Interviewer: The starting design is a nanobody against a plasmid stabilization system protein from Cyanobacteriota.

Target: MSYSVEFTLDATAEIEALTPTIQERILRKVRWLLDNFEQVNHQALSANLSGLFKLRVGDYRVIYSFVITEKRIIIHKVGHRSSIYS

Starting nanobody: QVQLVESGGGLVQAGGSLRLSCAASGFTLSTYVVNWFRRAPGKEREFVAAIYSGTSPPFYTDSVQGRFTISRDHAKNTVSLQMNSLRPEDTAVYYCAAVRRRGGIRTLYWGQGTRVTVSA

Predicted structure:
Amino acid sequence: MSYSVEFTLDATAEIEALTPTIQERILRKVRWLLDNFEQVNHQALSANLSGLFKLRVGDYRVIYSFVITEKRIIIHKVGHRSSIYS
Amino acid sequence: QVQLVESGGGLVQAGGSLRLSCAASGFTLSTYVVNWFRRAPGKEREFVAAIYSGTSPPFYTDSVQGRFTISRDHAKNTVSLQMNSLRPEDTAVYYCAAVRRRGGIRTLYWGQGTRVTVSA
């Protein structure tokens, strides 16, 4: 089952600003998330941010949500684990 | 004067091909990530493809993967979207956007859009 992806403009700019090596690792992991969506144990970001999940890529995090009925994943933010919430 | 302008839209039968172009004037496009988005009648804008300023491969939404190819021409200061095996559901106004973040400031340019109609 194929899921579509949407990147916010913030996530787009954040990915662009990464070094090529990190950028490629993040994009590969996002592709993996799309391909394996129904098997993944999605990790909630925190109890106070309902509907947001995190994907770990080394020291980096990808913050996403999804709409099951539309089979759509939305990438909201990308950043280093030490600064992702700011 | 800064502009980002799409061209290449038109009417095509299902299974056909179109090549869209996104041309920048007044700034250097090669230092920006360039996205294509599309907006079908009555629907929200959706992401289609991104090409980064560095060496990373382009990224495509699943519905166009394998059918669409995004590429840069640095000499012409353009980004193109080659659209093959077109389907009626690809009917939309296609927009390019150039995005760059520096010093915490996001710079964003949009084109005006180019209409693509795919008939059954």
């Amino acid at each position: 089952m194929s899921y579509s992806v949407e990147f916010t403009l913030d996530a787009t700019a954040e990915i662009e600003a990464l070094t090529p090596t990190i950028q490629e690792r993040i994009l590969r992991k996002v592709r993996w998330l799309l391909d394996n969506f129904e098997q993944v144990n999605h990790q909630a970001l925190s109890a106070n941010l309902s509907g947001l999940f995190k994907l770990r890529v080394g020291d980096y995090r990808v913050i996403y949500s999804f709409v099951i009925t539309e089979k759509r994943i939305i990438i909201h933010k990308v950043g280093h684990r030490s600064s992702i919430y700011s | 004067q800064v502009q980002l302008v799409e061209s290449g839209g038109g009417l095509v039968q299902a299974g056909g091909s179109l090549r869209l172009s996104c041309a920048a004037s007044g700034f250097t496009l090669s230092t920006y990530v360039v996205n294509w988005f599309r907006r079908a009648p009555g629907k929200e804008r959706e992401f289609v493809a991104a090409i980064y300023s560095g060496t990373s491969p382009p990224f495509y939404t699943d519905s166009v993967q394998g059918r669409f190819t995004i590429s840069r021409d640095h000499a012409k200061n353009t980004v193109s979207l080659q659209m093959n095996s077109l389907r009626p559901e690809d009917t939309a106004v296609y927009y390019c956007a150039a995005v760059r973040r520096r010093g915490g400031i996001r710079t964003l340019y949009w084109g005006q859009g180019t209409r693509v109609t795919v008939s059954a």

How does it sit?

Designer: Every structure and binding verdict here comes from modelling, not measurement. Numbering runs sequentially along each chain, with no antibody scheme. In CDR2, the nanobody's Phe59 lies in a largely hydrophobic patch, while Tyr52 and Ser53 meet target Glu16. CDR1 and CDR3 cover the target helix running from Leu9 through Glu16, and framework Phe47 rests along the target strand at Val5 to Phe7.

Interviewer: The first trial is V33T+S56G. Val33 in CDR1 touches target Thr12 and Glu16, and Ser56 in CDR2 hydrogen-bonds to target Gln23. Would this variant bind better or worse than the start?

Designer: Far worse, by prediction, and it finds no reliable pose. Glycine removes a hydrogen-bonding group and may loosen the loop, but either substitution could be responsible.

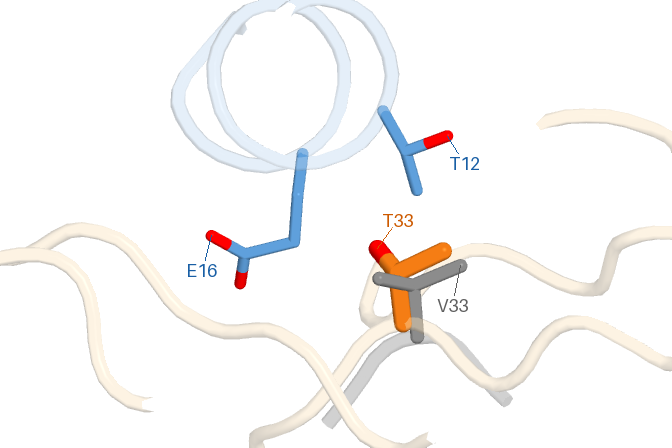
V33T beside target Thr12 and Glu16, with the old side chain gray, the new one orange and target residues blue. In every panel, a dashed line is a polar contact in that particular model; the description keeps to bonds found in a majority of the models.

Interviewer: In T55S+L108V, Thr55 in CDR2 grazes target Pro20, and Leu108 in CDR3 leans on target Leu9. Should we consider this a downgrade?

Designer: No, a large predicted upgrade, and it becomes the running best. Both new residues keep those contacts. Binder Arg106 reaches target Leu9, while binder Val33 and Asn35 loosen from target Thr12. The shorter valine may fit more comfortably, though the contacts don't explain so large a gain.

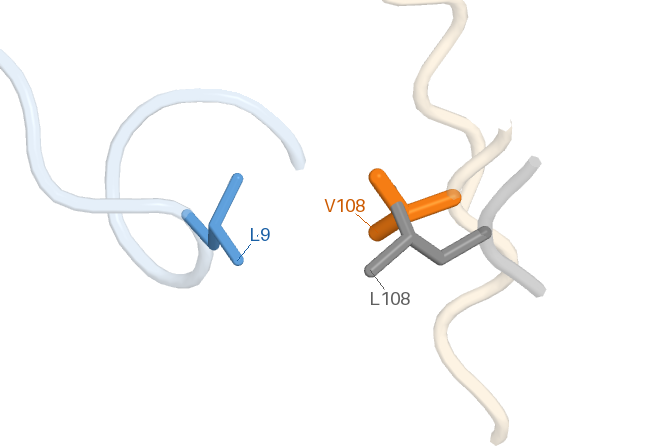
L108V beside target Leu9.

Interviewer: Tyr32 in CDR1 brushes target Glu16, and binder Phe59 sits among target Phe7, Leu27, Val30, Arg31 and Leu34. Does Y32R+F59D leave binding unchanged?

Designer: No, predicted binding drops steeply, with no dependable placement. The likely cause is trading an aromatic ring for a carboxylate, which is costly to bury among hydrophobic side chains, although Y32R may contribute.

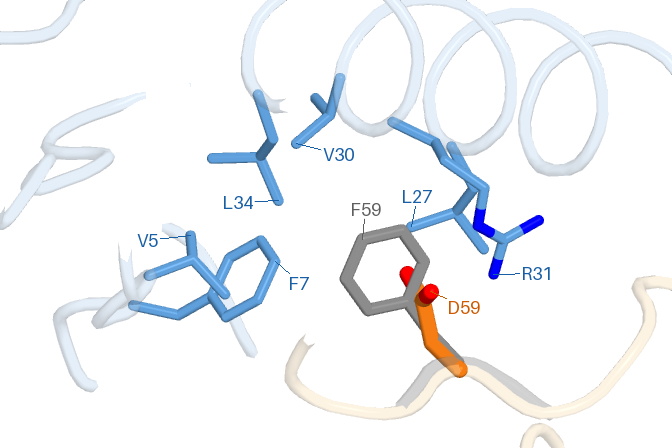
F59D laid onto the earlier design's pose, among target Val5, Phe7, Leu27, Val30, Arg31 and Leu34.

Interviewer: Binder Val33 now touches target Glu16, and Arg101 in CDR3 touches target Ala13. Would V33T+R101N be a gain or a loss?

Designer: Neither, as modelled, so the running best stays. Thr33 keeps its contact, and Asn101 hydrogen-bonds to the backbone of target Ala13 and reaches Ala17. Binder Ser53 loses its backbone bond to target Glu16, so gains and losses may cancel.

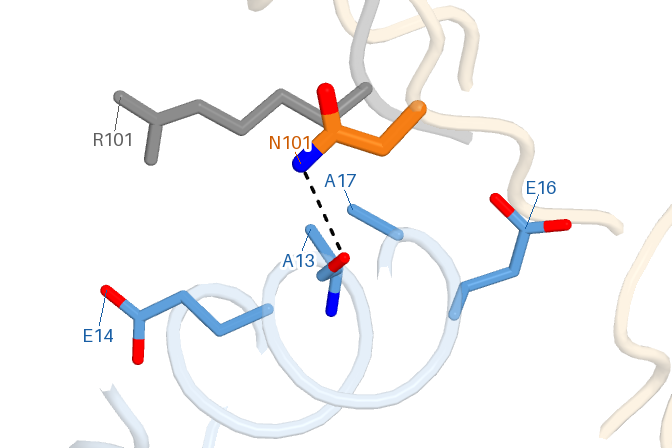
R101N with target Ala13, Glu14, Glu16 and Ala17.

Interviewer: V33T+V108M replaces the valines against target Glu16 and Leu9. How would you characterise its effect?

Designer: Strongly unfavourable in the prediction. Both contacts persist and binder Arg102 gains a salt bridge to target Glu16, but binder Ser53 again loses its backbone bond. Since V33T is tolerated alongside R101N, I suspect methionine is too long for this spot.

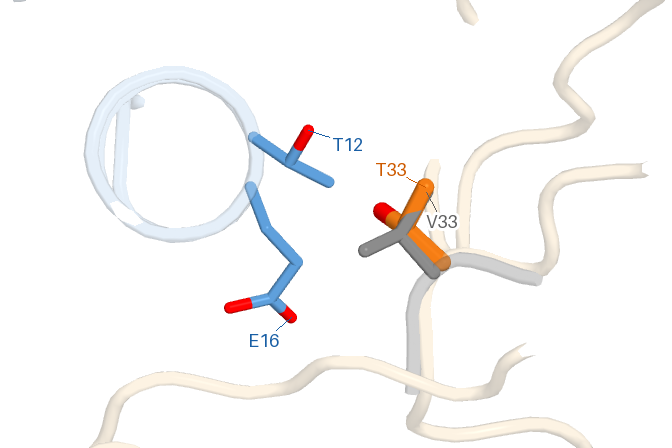
V33T with target Thr12 and Glu16.

Interviewer: Pro57 in CDR2 touches target Glu24. Arg106 in CDR3 touches target Leu9 and Ala13 and forms a salt bridge with Asp10. Does P57F+R106T make it bind better?

Designer: Yes, predicted binding goes up, and both substitutions carry forward. Phe57 spreads across target Glu24, Leu27 and Arg28. Thr106 only skims target Ala13, but binder Arg101 takes over the bridge to target Asp10. The ring's broader coverage of the helix plausibly drives the gain.

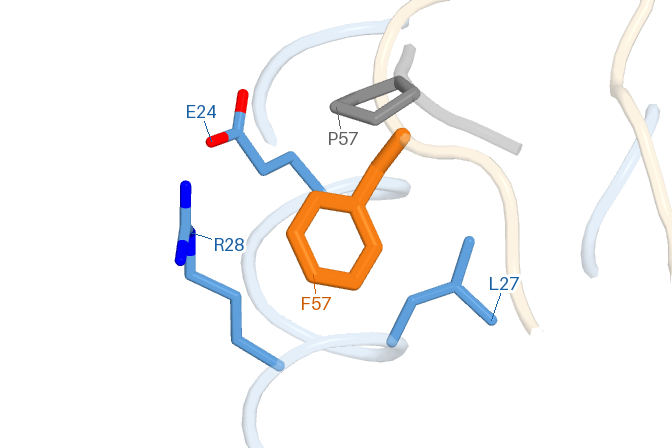
P57F against target Glu24, Leu27 and Arg28.

Interviewer: Binder Tyr52 contacts target Ile15, Glu16, Gln23 and Leu27, and binder Ser53 bonds to that Glu16 through backbone and side chain. Would Y52F+S53G bind better or worse than the running best?

Designer: Far worse, as computed. Phe52 trades target Gln23 for Thr12, Gly53 keeps only the backbone bond, and binder Asp62 loses its salt bridge to target Arg31. Removing two hydroxyls probably suits this partly polar site poorly.

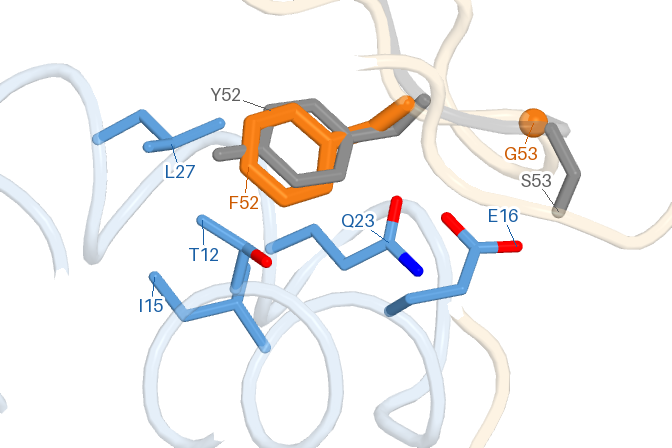
Y52F+S53G with target Thr12, Ile15, Glu16, Gln23 and Leu27.

Interviewer: Binder Val33 meets target Thr12 and Glu16, and binder Phe57 covers target Glu24, Leu27 and Arg28. Is V33L+F57R a downgrade?

Designer: Yes, a severe predicted downgrade, with no trustworthy pose. Arginine gives up the ring and brings positive charge near target Arg28, a plausible cause, though this trial cannot separate it from V33L.

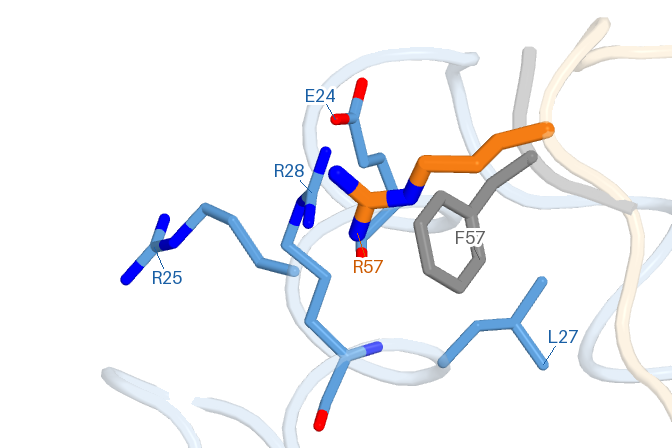
F57R laid onto the earlier design's pose, near target Glu24, Arg25, Leu27 and Arg28.

Interviewer: Y52F+I105T changes the tyrosine beside target Glu16 and Gln23, and a CDR3 isoleucine with no lasting contact. Is binding unchanged?

Designer: No, it is expected to fall sharply. Thr105 stays free of the target, while Phe52 leaves target Glu16 and Gln23 for Thr12. The framework also loses backbone bonds to target Glu6 and Arg31. Perhaps a wholly nonpolar ring settles differently and shifts the nanobody.

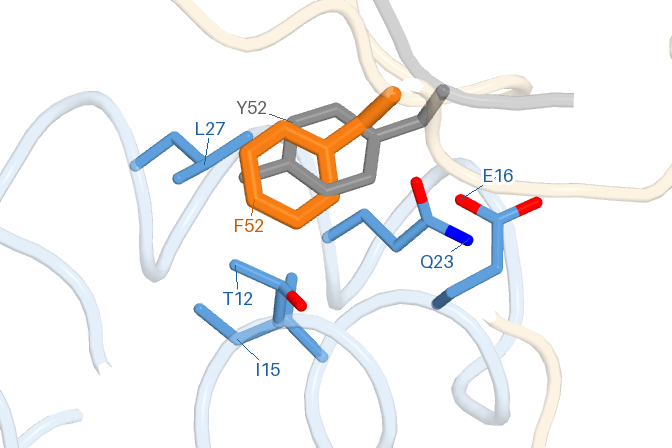
Y52F with target Thr12, Ile15, Glu16, Gln23 and Leu27.

Interviewer: Y52D+S56D replaces that same tyrosine and the serine bonded to target Gln23. A gain or a loss?

Designer: A heavy predicted loss, and the placement becomes uncertain. Two new negative charges near target Glu16 and Glu24 are probably repelled.

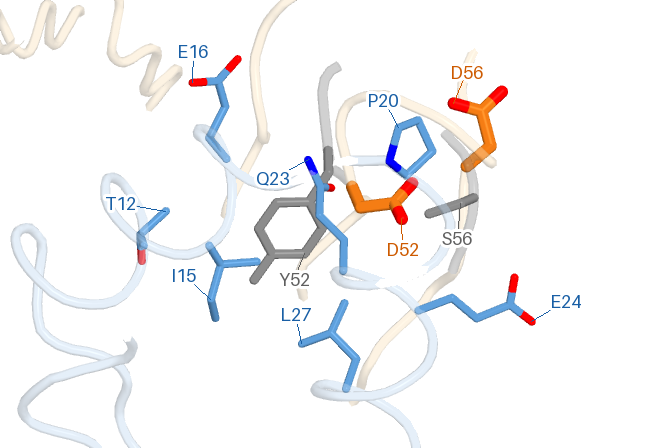
Y52D+S56D with target residues including Glu16, Pro20, Gln23 and Glu24.

Interviewer: Binder Ser56 bonds to target Gln23, while binder Arg101 pairs with target Asp10 and Glu14 and touches Ala13. What is the effect of S56Y+R101W?

Designer: Unfavourable: modelled binding suffers greatly. Tyr56 holds no consistent contact, and Trp101 keeps only target Ala13. The added bulk apparently cannot repay the lost hydrogen bond and salt bridges.

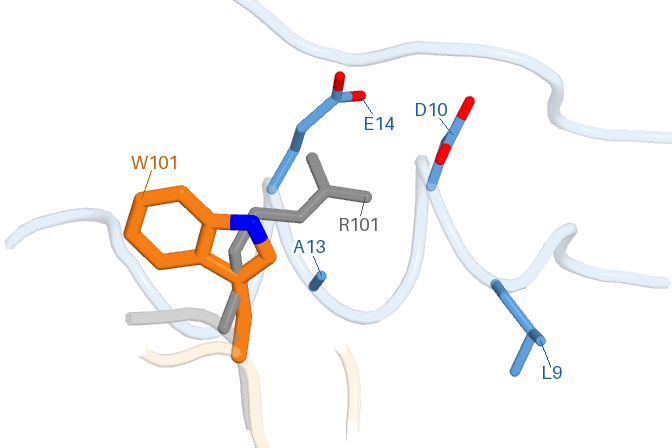
R101W with target Leu9, Asp10, Ala13 and Glu14.

Interviewer: Target Glu16 is brushed by binder Tyr32 and hydrogen-bonded by binder Ser53. Does Y32K+S53G improve binding?

Designer: No, it is predicted to bind far worse, without a settled pose. Losing the serine hydroxyl may release target Glu16, and a nearby lysine doesn't appear to compensate.

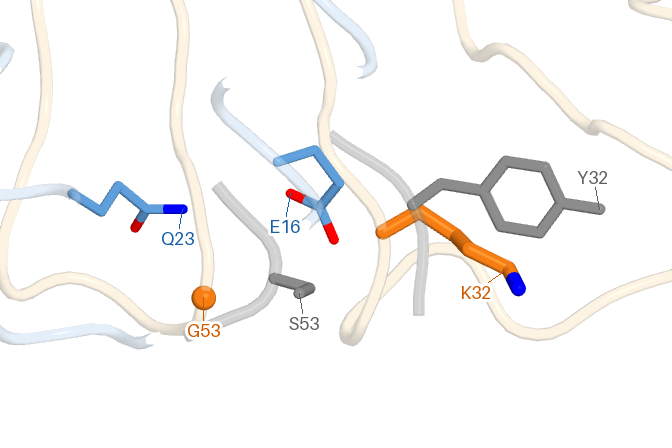
Y32K+S53G laid onto the earlier design's pose, near target Glu16 and Gln23.

Interviewer: V33T+Y52F alters the valine on target Thr12 and Glu16 and the tyrosine spanning target Ile15, Glu16, Gln23 and Leu27. Better or worse than the running best?

Designer: Far worse in the model. Thr33 keeps its contacts, but Phe52 exchanges target Glu16 and Gln23 for Phe7 and Thr12. The framework's backbone bonds to target Glu6 and Arg31 vanish again, strengthening the suspicion that phenylalanine here shifts the fit.

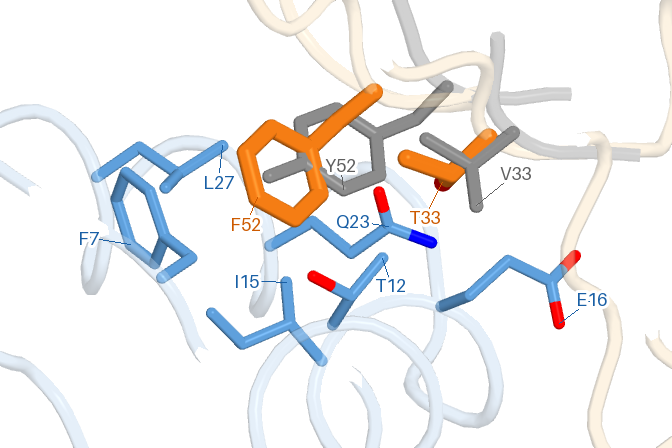
V33T+Y52F with target Phe7, Thr12, Ile15, Glu16, Gln23 and Leu27.

Interviewer: Y32D+S53Q changes the tyrosine grazing target Glu16 and the serine bonded to it. Should it count as a downgrade?

Designer: Yes, a large one by prediction, with no convincing pose. Aspartate may repel that glutamate, and glutamine may be too long to reproduce serine's close hydrogen bond.

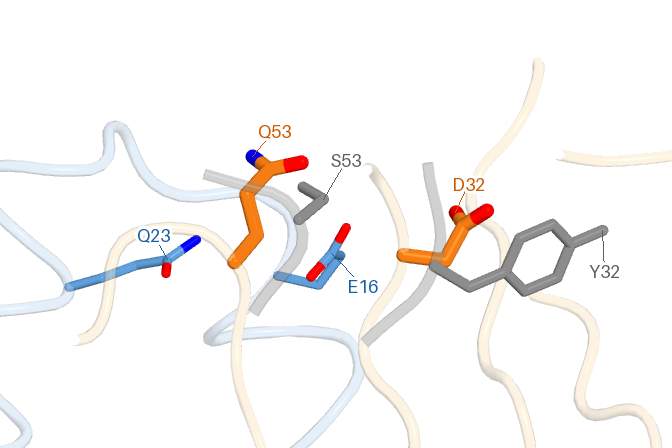
Y32D+S53Q with target Glu16 and Gln23.

Interviewer: Asn35 in CDR1 hardly reaches target Thr12, and binder Phe57 lies over target Glu24, Leu27 and Arg28. Does N35H+F57R leave binding as it is?

Designer: No, computed binding goes far down. His35 contacts target Phe7 and Thr12, but Arg57 finds no stable partner, and binder Phe59 loses target Leu34. Losing the ring at binder position 57 looks like the main cost.

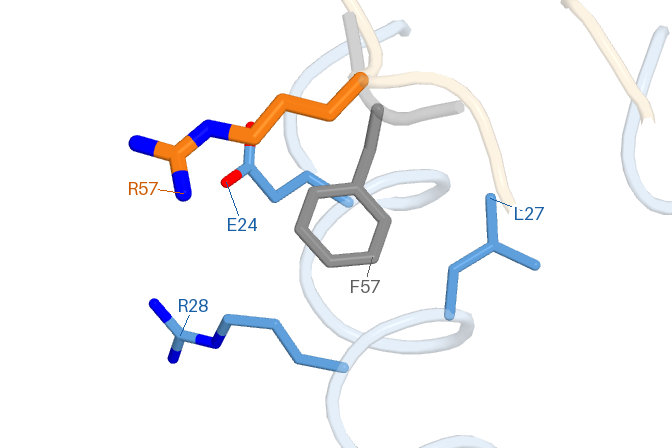
F57R with target Glu24, Leu27 and Arg28.

Interviewer: Binder Val33 touches target Thr12 and Glu16, and binder Tyr52 touches target Ile15, Glu16, Gln23 and Leu27. Would V33L+Y52N be a gain or a loss?

Designer: A predicted gain, making it the running best. Leu33 keeps valine's partners, and Asn52 touches only target Gln23. Binder Ser53 gives up its backbone bond to target Glu16 but now hydrogen-bonds to both Glu16 and Gln23. A smaller, neutral polar neighbour may let the serine settle between them, with leucine perhaps filling the freed space. Neither substitution earns the credit alone.

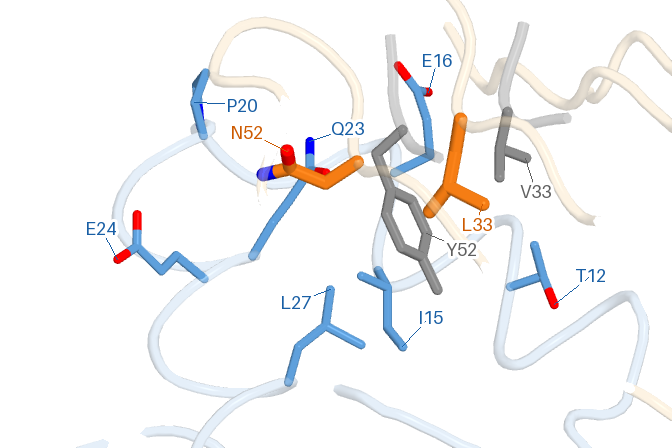
V33L+Y52N with target residues including Thr12, Ile15, Glu16 and Gln23.

Interviewer: S53E+V99L changes that bridging serine and a CDR3 valine nestled against target Leu9, Thr12 and Ala13. How would you describe the effect?

Designer: Very unfavourable, as predicted, and no clear pose emerges. The new glutamate probably repels target Glu16, and leucine may crowd the helix.

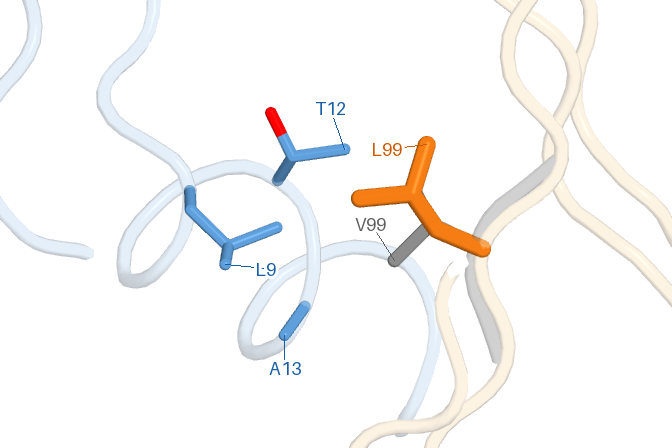
V99L laid onto the earlier design's pose, beside target Leu9, Thr12 and Ala13.

Interviewer: Binder Leu33 rests on target Thr12 and Glu16, and binder Asn52 on target Gln23. Does L33V+N52F bind better?

Designer: No, far worse by prediction. Val33 keeps the same partners and Phe52 touches target Thr12, Ile15, Glu16 and Leu27, yet binder Ser53 loses its bonds to target Gln23. That polar network seems to matter more than extra nonpolar contact.

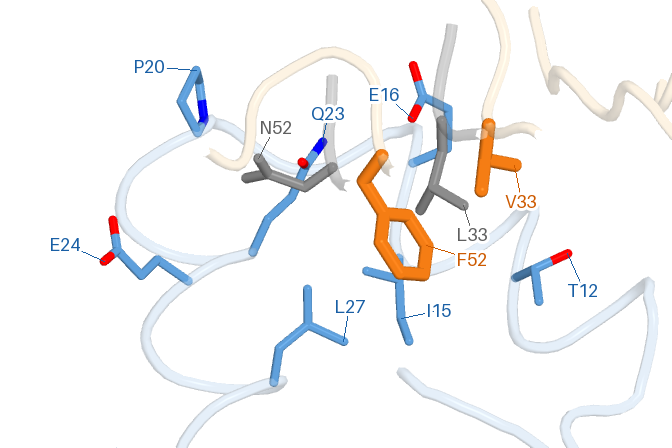
L33V+N52F with target residues including Thr12, Ile15, Glu16, Gln23 and Leu27.

Interviewer: Thr31 in CDR1 lightly touches target Glu16, and binder Phe57 still covers target Glu24, Leu27 and Arg28. Would T31N+F57K bind better or worse than the running best?

Designer: Far worse, as modelled, with no reliable placement. Like arginine, lysine probably sacrifices the ring's packing and sits badly near target Arg28, though T31N is not tested separately.

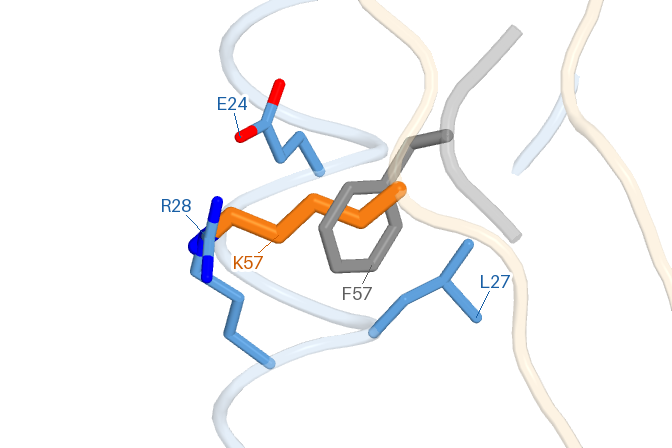
F57K laid onto the earlier design's pose, near target Glu24, Arg25, Leu27 and Arg28.

Interviewer: Which design ranks highest overall?

Designer: The one carrying V33L+Y52N+T55S+P57F+R106T+L108V. It is predicted to bind far better than the start, and its interface is modelled with confidence.

Its sequence: QVQLVESGGGLVQAGGSLRLSCAASGFTLSTYLVNWFRRAPGKEREFVAAINSGSSFPFYTDSVQGRFTISRDHAKNTVSLQMNSLRPEDTAVYYCAAVRRRGGITTVYWGQGTRVTVSA

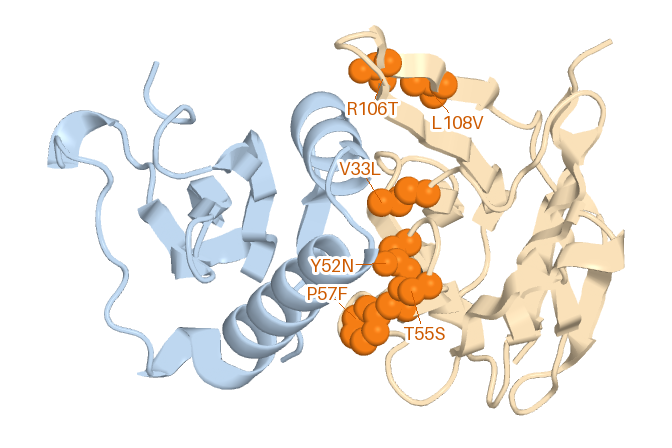
The final complex, with the target pale blue, the binder pale orange and side chains that differ from the start as orange spheres.

Interviewer: So what does this target want from a binder?

Designer: The substitutions come in pairs, so single-position preferences are inferences. The predictions favour aromatic rings at binder positions 57 and 59, the first across target Glu24, Leu27 and Arg28, the second in the patch around target Phe7, Leu27 and Val30. They favour small, neutral polar residues, binder Asn52 and Ser53, by target Gln23 and Glu16, with binder Leu33 alongside. Compact valines at binder positions 99 and 108 suit the surface around target Leu9. The framework contributes too, with Phe47 along the target strand and Tyr60, Asp62 and Gln65 holding target Arg31.

On the binder, the predictions argue against positive charge at 57, acidic residues at 52, 53, 56 or 59, and longer side chains at 99 or 108. They also disfavour replacing Ser53 or putting phenylalanine at 52, where extra nonpolar contact repeatedly comes with lost polar bonds.